Engineer: Which surface of the target does the binder cover?

Analyst: One face of a helix, plus a short stretch near the C-terminus, on the conjugal transfer protein TraD from Pseudomonadota. All structures and binding effects here are computed, not measured.

Engineer: The target sequence is MSLARTREQLRKEDTRHKIELGGLVIKAGLGDEDKAVILGALLEAADALQSPNGSAERRRLLETGKRAFTTGE

The starting minibinder is SESAAEKIWDIFNKAIDIALDDDDDGLKDLEKELKDIVDKSADRDALTQAIKDQKAFVEVLEKSDDPEMKAVAKTFTKLIKIIEDAVS

The two are predicted to dock like this:
Amino acid sequence: MSLARTREQLRKEDTRHKIELGGLVIKAGLGDEDKAVILGALLEAADALQSPNGSAERRRLLETGKRAFTTGE
Amino acid sequence: SESAAEKIWDIFNKAIDIALDDDDDGLKDLEKELKDIVDKSADRDALTQAIKDQKAFVEVLEKSDDPEMKAVAKTFTKLIKIIEDAVS
């Protein structure tokens, strides 16, 4: 009983997480975009975050995202 | 410190779990929380944008054949109506 319930709970958490990430893609206006273009944009962002300037890039992206939630941009 | 737009986004994230768990009591509580946020908000543009954003999400979810995605879309639609009633 508890093992089967634990696996189902982990599946639901995985589904929820994927749905949340998809919502962000749609919020960014990329919901109808080619999946290869979406992935390319995310890979470029990931590269910038892992660069020597990664801390500044992270802060810039955080501010942009927060502004989008506040202003609808 | 958290804007109405951010609070509404958080409501819809919680709604995903509610829909996946088919949690009717949780949905009633979430609807009350959303109505309180919306009734206290003076920012009509943020409410209108939230409707637009969540309708776009519902459209994507409804295209899926997955019953769980359709359940999320149905729950989102109920919450969108609360916001729509407040702005109309």

Could changing Glu6 to Lys, in the binder's first helix, give a tighter hold on the target?

Analyst: Yes, a tighter hold is predicted. The starting design has no reliable docked position, whereas this variant settles with Lys6 against target Phe69. Lysine's long carbon stem may suit that ring, though the charge reversal could also matter. This becomes the baseline.

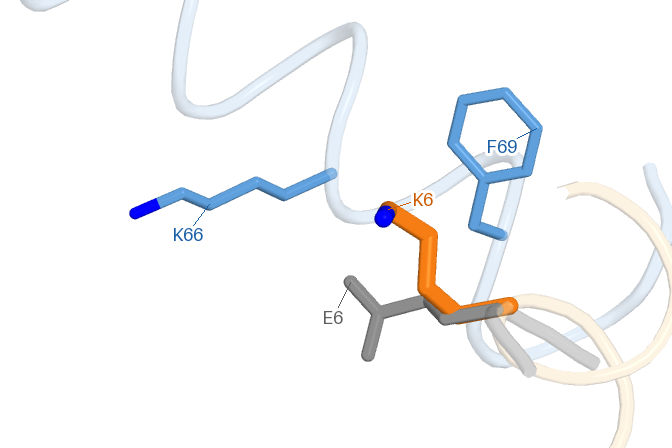
Glu6 to Lys near target Lys66 and Phe69, with the old side chain gray, the new one orange and target residues blue. Throughout, dashed lines are the polar contacts of just the one model drawn; some don't hold up in repeat predictions, and the text doesn't count them.

Engineer: Can I order Leu20 to Tyr, in the same helix, without worrying about losing binding?

Analyst: No, predicted binding drops sharply. Leu20 rests on target Thr15 and Arg16, with a backbone hydrogen bond to target Lys12. With tyrosine the binder can't be placed reliably, perhaps because the ring is too bulky.

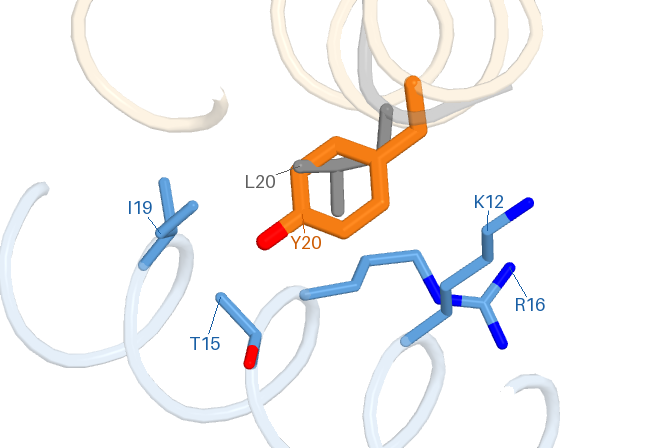
Leu20 to Tyr beside target Lys12, Thr15 and Arg16.

Engineer: Suppose someone swapped Leu20 to Phe. Would that be an upgrade?

Analyst: No, a predicted downgrade, though milder than tyrosine. The docking is again uncertain even without the hydroxyl, so a flat ring seems a poor replacement for branched leucine.

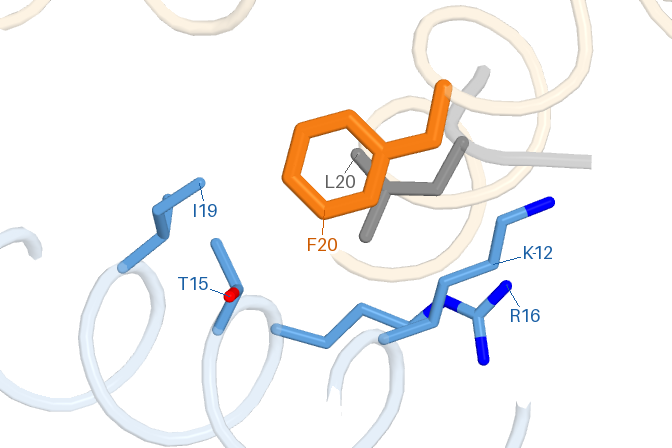
Leu20 to Phe beside target Lys12, Thr15 and Arg16.

Engineer: Does Ile16 to Glu with Leu20 to Ser weaken the interaction?

Analyst: Yes, it is expected to weaken greatly. Ile16, also in the first helix, lies against target Arg16, Ile19 and Glu20, and the variant has no dependable binding position. Two hydrophobic side chains go and an acid arrives near the target's Glu20, but neither substitution can be blamed alone.

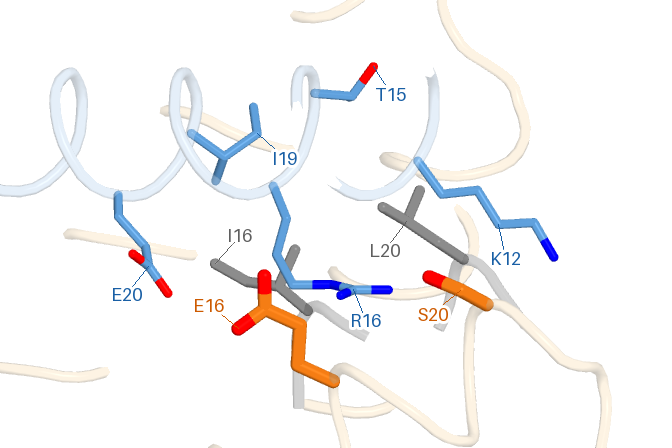
Ile16 to Glu and Leu20 to Ser, facing target Thr15, Arg16, Ile19 and Glu20.

Engineer: Could Met69 to Glu, in the fourth helix, tighten the hold?

Analyst: No, the modelled hold stays similar. Both side chains touch target Ile19. Binder Asn13 gains a hydrogen bond to target Glu20, while binder Asp17 comes near the like-charged target Glu13, possibly offsetting it. The baseline keeps Met69.

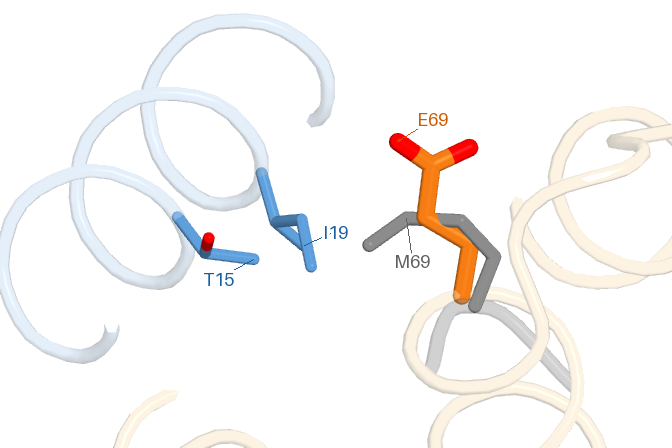
Met69 to Glu near target Thr15 and Ile19.

Engineer: Can I order Phe57 to His, in the third helix, without losing binding?

Analyst: Yes, predicted binding improves. Phe57 covers target Ile19, Gly22, Gly23 and Ile26, where the glycines leave the backbone accessible. Histidine keeps all but the Gly22 contact and hydrogen bonds to the backbone of Ile19. Binder Leu61 and Val72 now reach Ile19 too, suggesting the smaller, polar ring allows a closer fit. His57 joins the baseline.

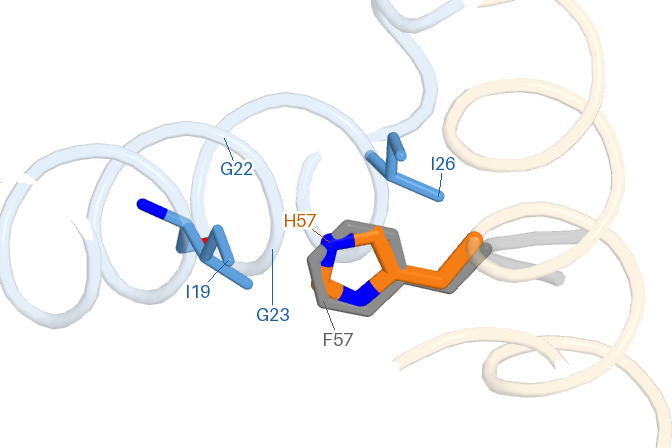
Phe57 to His over target Ile19, Gly22, Gly23 and Ile26.

Engineer: Would His57 to Tyr be an upgrade?

Analyst: No, a computed downgrade. Tyrosine keeps the backbone hydrogen bond and touches target Gly22, but binder Leu61 loses target Ile19. The bond alone seems insufficient, and ring size probably matters too.

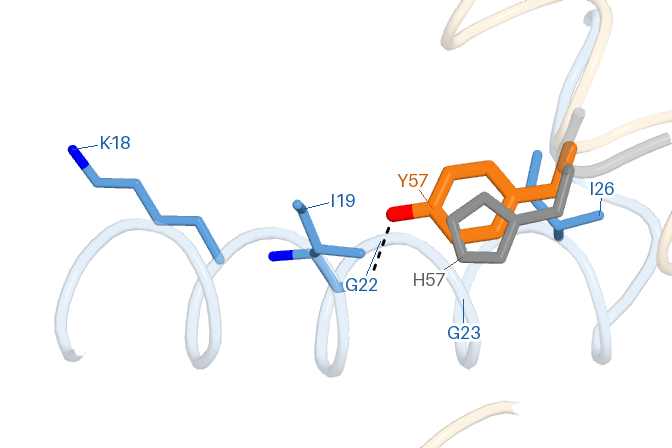
His57 to Tyr over target Ile19, Gly22, Gly23 and Ile26.

Engineer: Does Gln49 to Glu with Val72 to Tyr weaken the interaction?

Analyst: Yes, severely, in the prediction. Gln49, in the third helix, only grazes target Lys27, Gly72 and Glu73, while Val72, in the fourth, sits against target Ile19. The variant no longer docks convincingly. Crowding by tyrosine is plausible, but the pair doesn't isolate it.

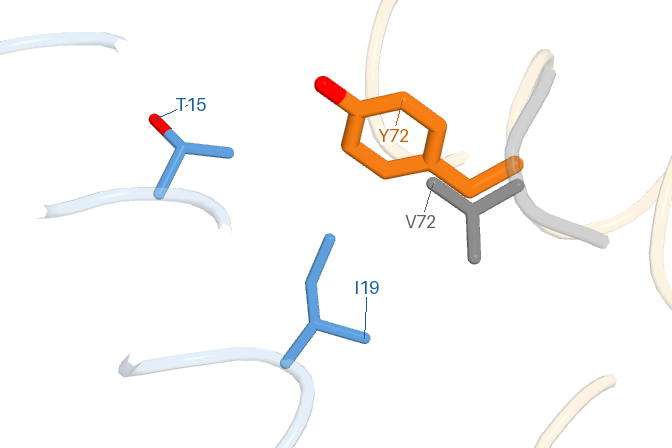
Val72 to Tyr near target Thr15 and Ile19.

Engineer: Could Asn13 to Lys with Asp43 to Ala give a tighter hold?

Analyst: No, the predicted hold stays similar. In the first helix, Asn13 contacts target Glu20, but lysine only brushes it and forms no salt bridge. Loop position 43 skims the target's tail either way. Binder Ser3 and Ala4 gain contact with target Glu73, while binder Ile16 loses target Glu20. Neither substitution is kept.

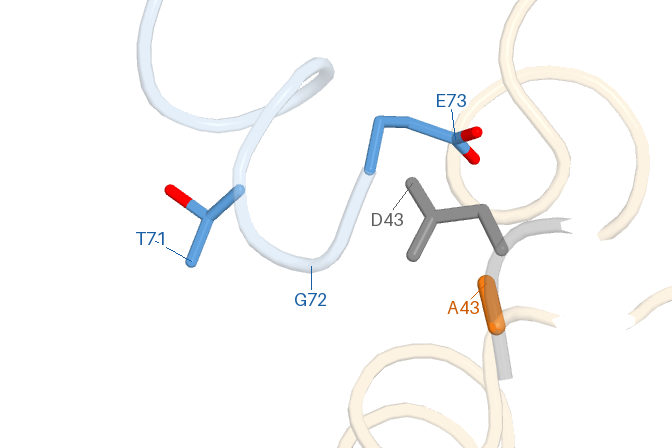
Asp43 to Ala near target Thr71, Gly72 and Glu73.

Engineer: Can I safely order Ala46 to Leu, in the third helix?

Analyst: Yes, modelled binding holds steady. Alanine hardly reaches target Gly72, while leucine leans on target Thr71. That tail may be too mobile to reward extra packing, and Ala46 stays.

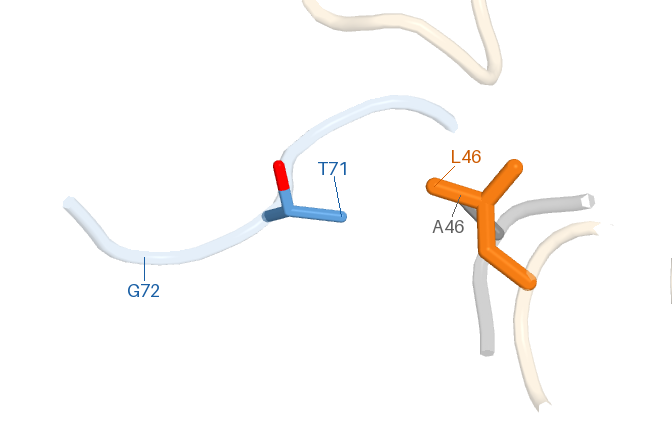
Ala46 to Leu near target Thr71 and Gly72.

Engineer: Suppose someone swapped Ala5 to Thr, early in the first helix. An upgrade?

Analyst: No, more of a wash, as computed. Both touch target Phe69, and the short, polar branch apparently adds little against the ring. The baseline is unchanged.

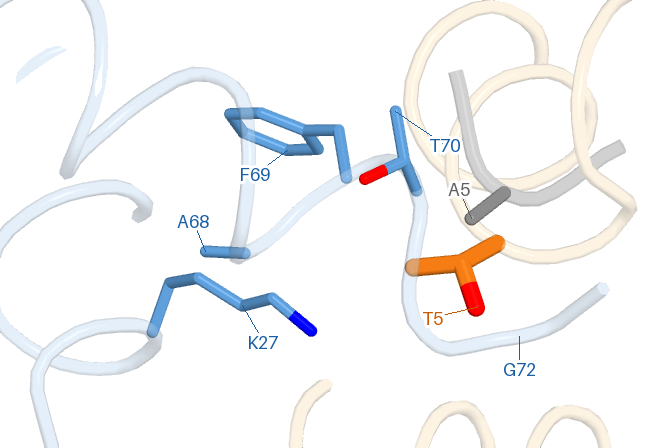
Ala5 to Thr near target Ala68, Phe69 and Thr70.

Engineer: Does Ser3 to Ala, in the N-terminal loop, weaken the interaction?

Analyst: No, it is predicted to be essentially unaffected. Serine hydrogen bonds to the backbone of target Phe69, whereas alanine only grazes Phe69 and Thr70. Binder Asp43 also nears the like-charged target Glu73. Ser3 stays, although its bond seems dispensable.

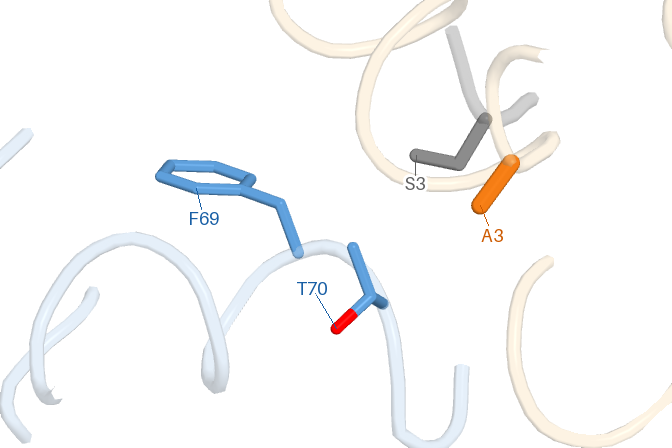
Ser3 to Ala beside target Phe69 and Thr70.

Engineer: Could Leu20 to Ala with Val60 to Thr tighten the hold?

Analyst: No, a looser hold is expected. Alanine keeps target Arg16 but loses Thr15, and threonine gives up Val60's faint contact from the third helix to target Ile26. Binder Met69 picks up Thr15, apparently without compensating. Lost hydrophobic packing could explain it, at either position.

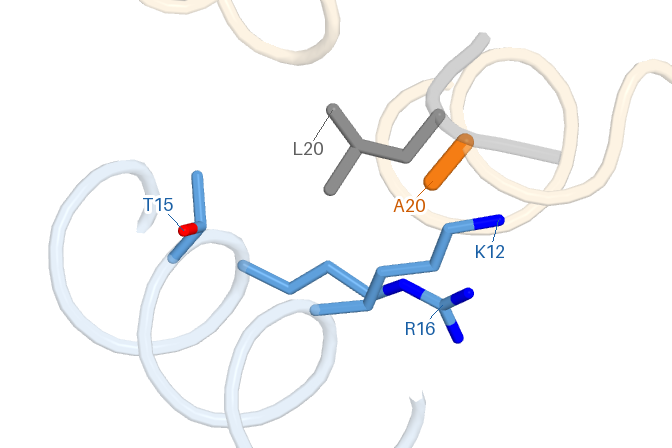
Leu20 to Ala beside target Lys12, Thr15 and Arg16.

Engineer: Can I order Val72 to Phe without losing binding?

Analyst: No, predicted binding falls steeply. The ring adds target Thr15 to valine's Ile19 contact, but binder His57 loses its hydrogen bond, Ile16 loses target Glu20, and Leu20 slips from target Arg16 toward Lys12. Bulk here probably dislodges the neighboring contacts, which would fit the tyrosine variant too.

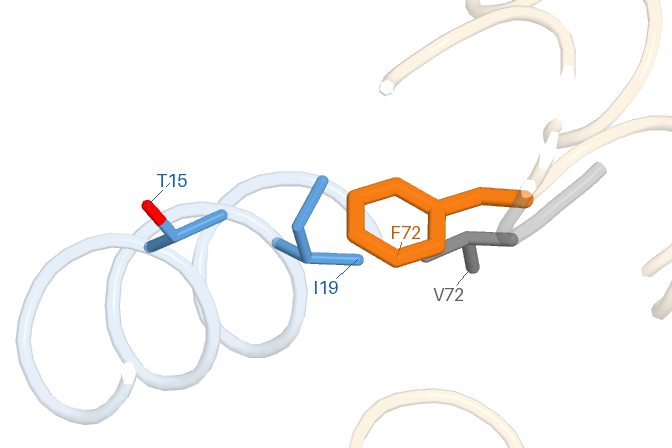
Val72 to Phe against target Thr15 and Ile19.

Engineer: Would Ser3 to Gly be an upgrade?

Analyst: No, a wash in the prediction, so it isn't kept. Glycine makes no lasting contact with the target, again suggesting that serine's bond to target Phe69 contributes little.

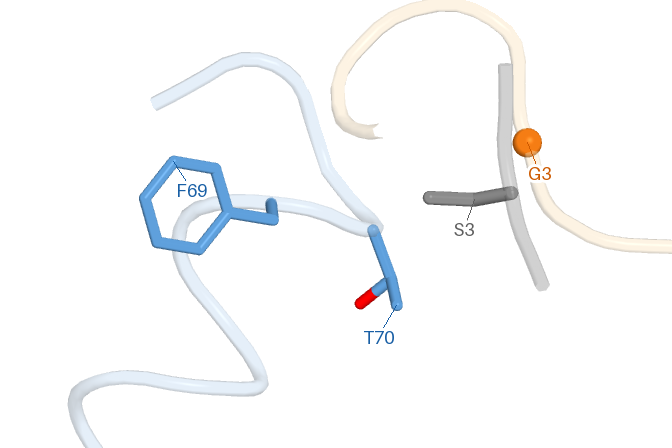
Ser3 to Gly beside target Phe69 and Thr70.

Engineer: Does Asp17 to Thr with Met69 to Tyr weaken the interaction?

Analyst: No, the modelled interaction tightens. In the first helix, Thr17 gives up aspartate's salt bridge to target Arg16 and scarcely touches it. Tyr69 spans target Thr15 as well as Ile19, and binder Asn13 gains a hydrogen bond to target Glu20. Broader packing may outweigh the lost bridge, but the credit can't be divided. Both enter the baseline.

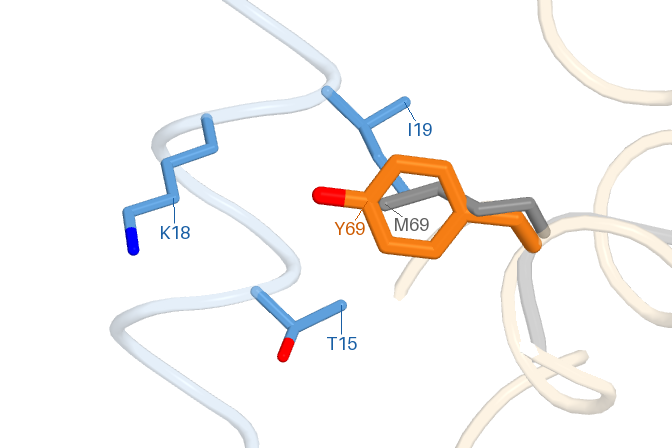
Met69 to Tyr near target Thr15, Lys18 and Ile19.

Engineer: Could Lys6 to Pro with Glu68 to Arg give a tighter hold?

Analyst: No, a far looser one is predicted. In the fourth helix, Glu68 forms a salt bridge with target Arg11, despite nearby target Glu8. Arginine trades that for a hydrogen bond to target Thr15. Pro6 still touches target Phe69, but binder Ser3 and Ala5 lose it, and Asn13 loses its bond to target Glu20. Proline may distort the helix, and the charge reversal may also hurt.

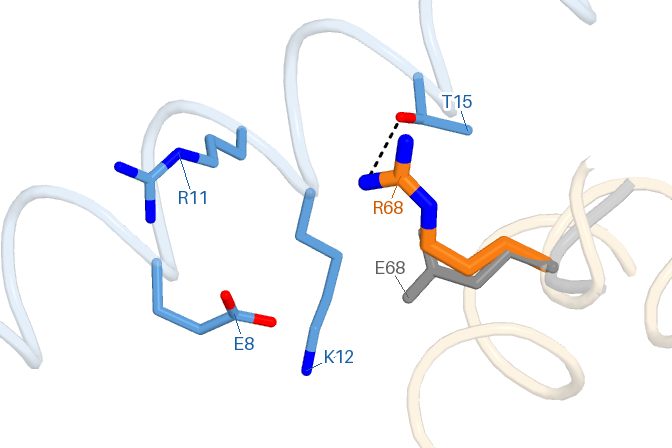
Glu68 to Arg near target Glu8, Arg11 and Thr15.

Engineer: Can I order Ala5 to Met with Asp21 to Asn without losing binding?

Analyst: Yes, binding is expected to improve. Met5 keeps the contact with target Phe69 and may cover the ring better than alanine or threonine. In the same helix, Asn21 replaces a salt bridge to target Lys12 with a hydrogen bond, and binder Asp43 gains one to target Thr71. The contacts don't reveal which substitution helps, and both carry forward.

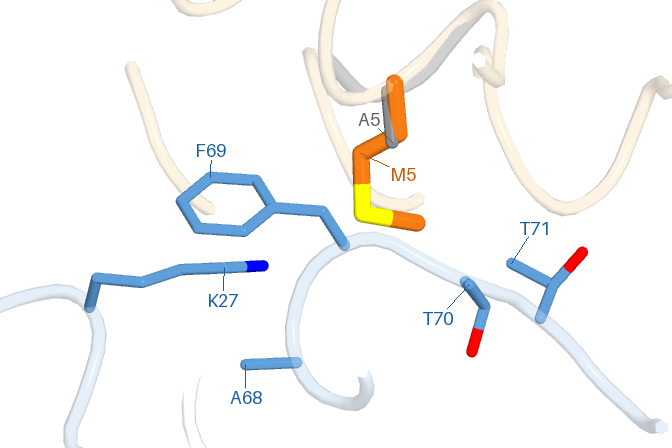
Ala5 to Met near target Ala68, Phe69 and Thr70.

Engineer: Which design is best overall?

Analyst: That one, with Met5, Lys6, Thr17, Asn21, His57 and Tyr69. Its predicted binding is far better than the starting design's, with a confidently modelled interface. Its sequence is SESAMKKIWDIFNKAITIALNDDDDGLKDLEKELKDIVDKSADRDALTQAIKDQKAHVEVLEKSDDPEYKAVAKTFTKLIKIIEDAVS

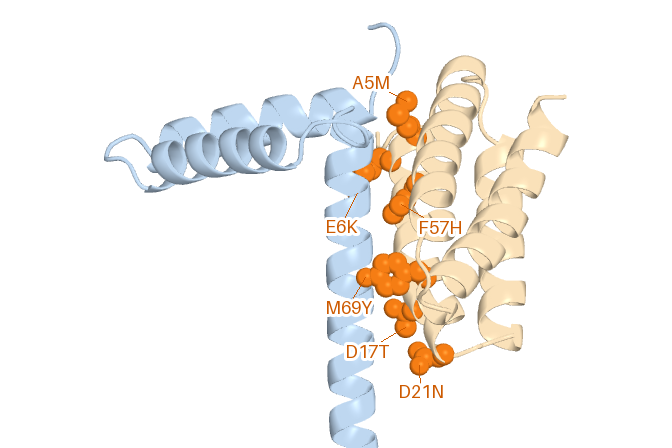
The final complex, with the target pale blue, the binder pale orange and side chains that differ from the start as orange spheres.

Engineer: What does this target want from a binder?

Analyst: The predictions favor close packing around target Ile19, from binder Ile16, Leu61 and Tyr69, with a compact hydrogen-bonding ring at 57 and leucine at 20 against target Thr15 and Arg16. Target Phe69 appears to suit long, flexible side chains at binder positions 5 and 6. Binder Trp9, never varied, also contacts it, along with target Gly23, Leu24 and Lys27.

Binder Asp53 and Glu68 form salt bridges with target Lys27 and Arg11, while those from positions 17 and 21 seem expendable. Positions 3 and 46 tolerate the changes tried. The predictions argue against aromatic rings at 20 or 72, larger rings at 57, stripping hydrophobic bulk from 16 and 20, and combining proline at 6 with arginine at 68.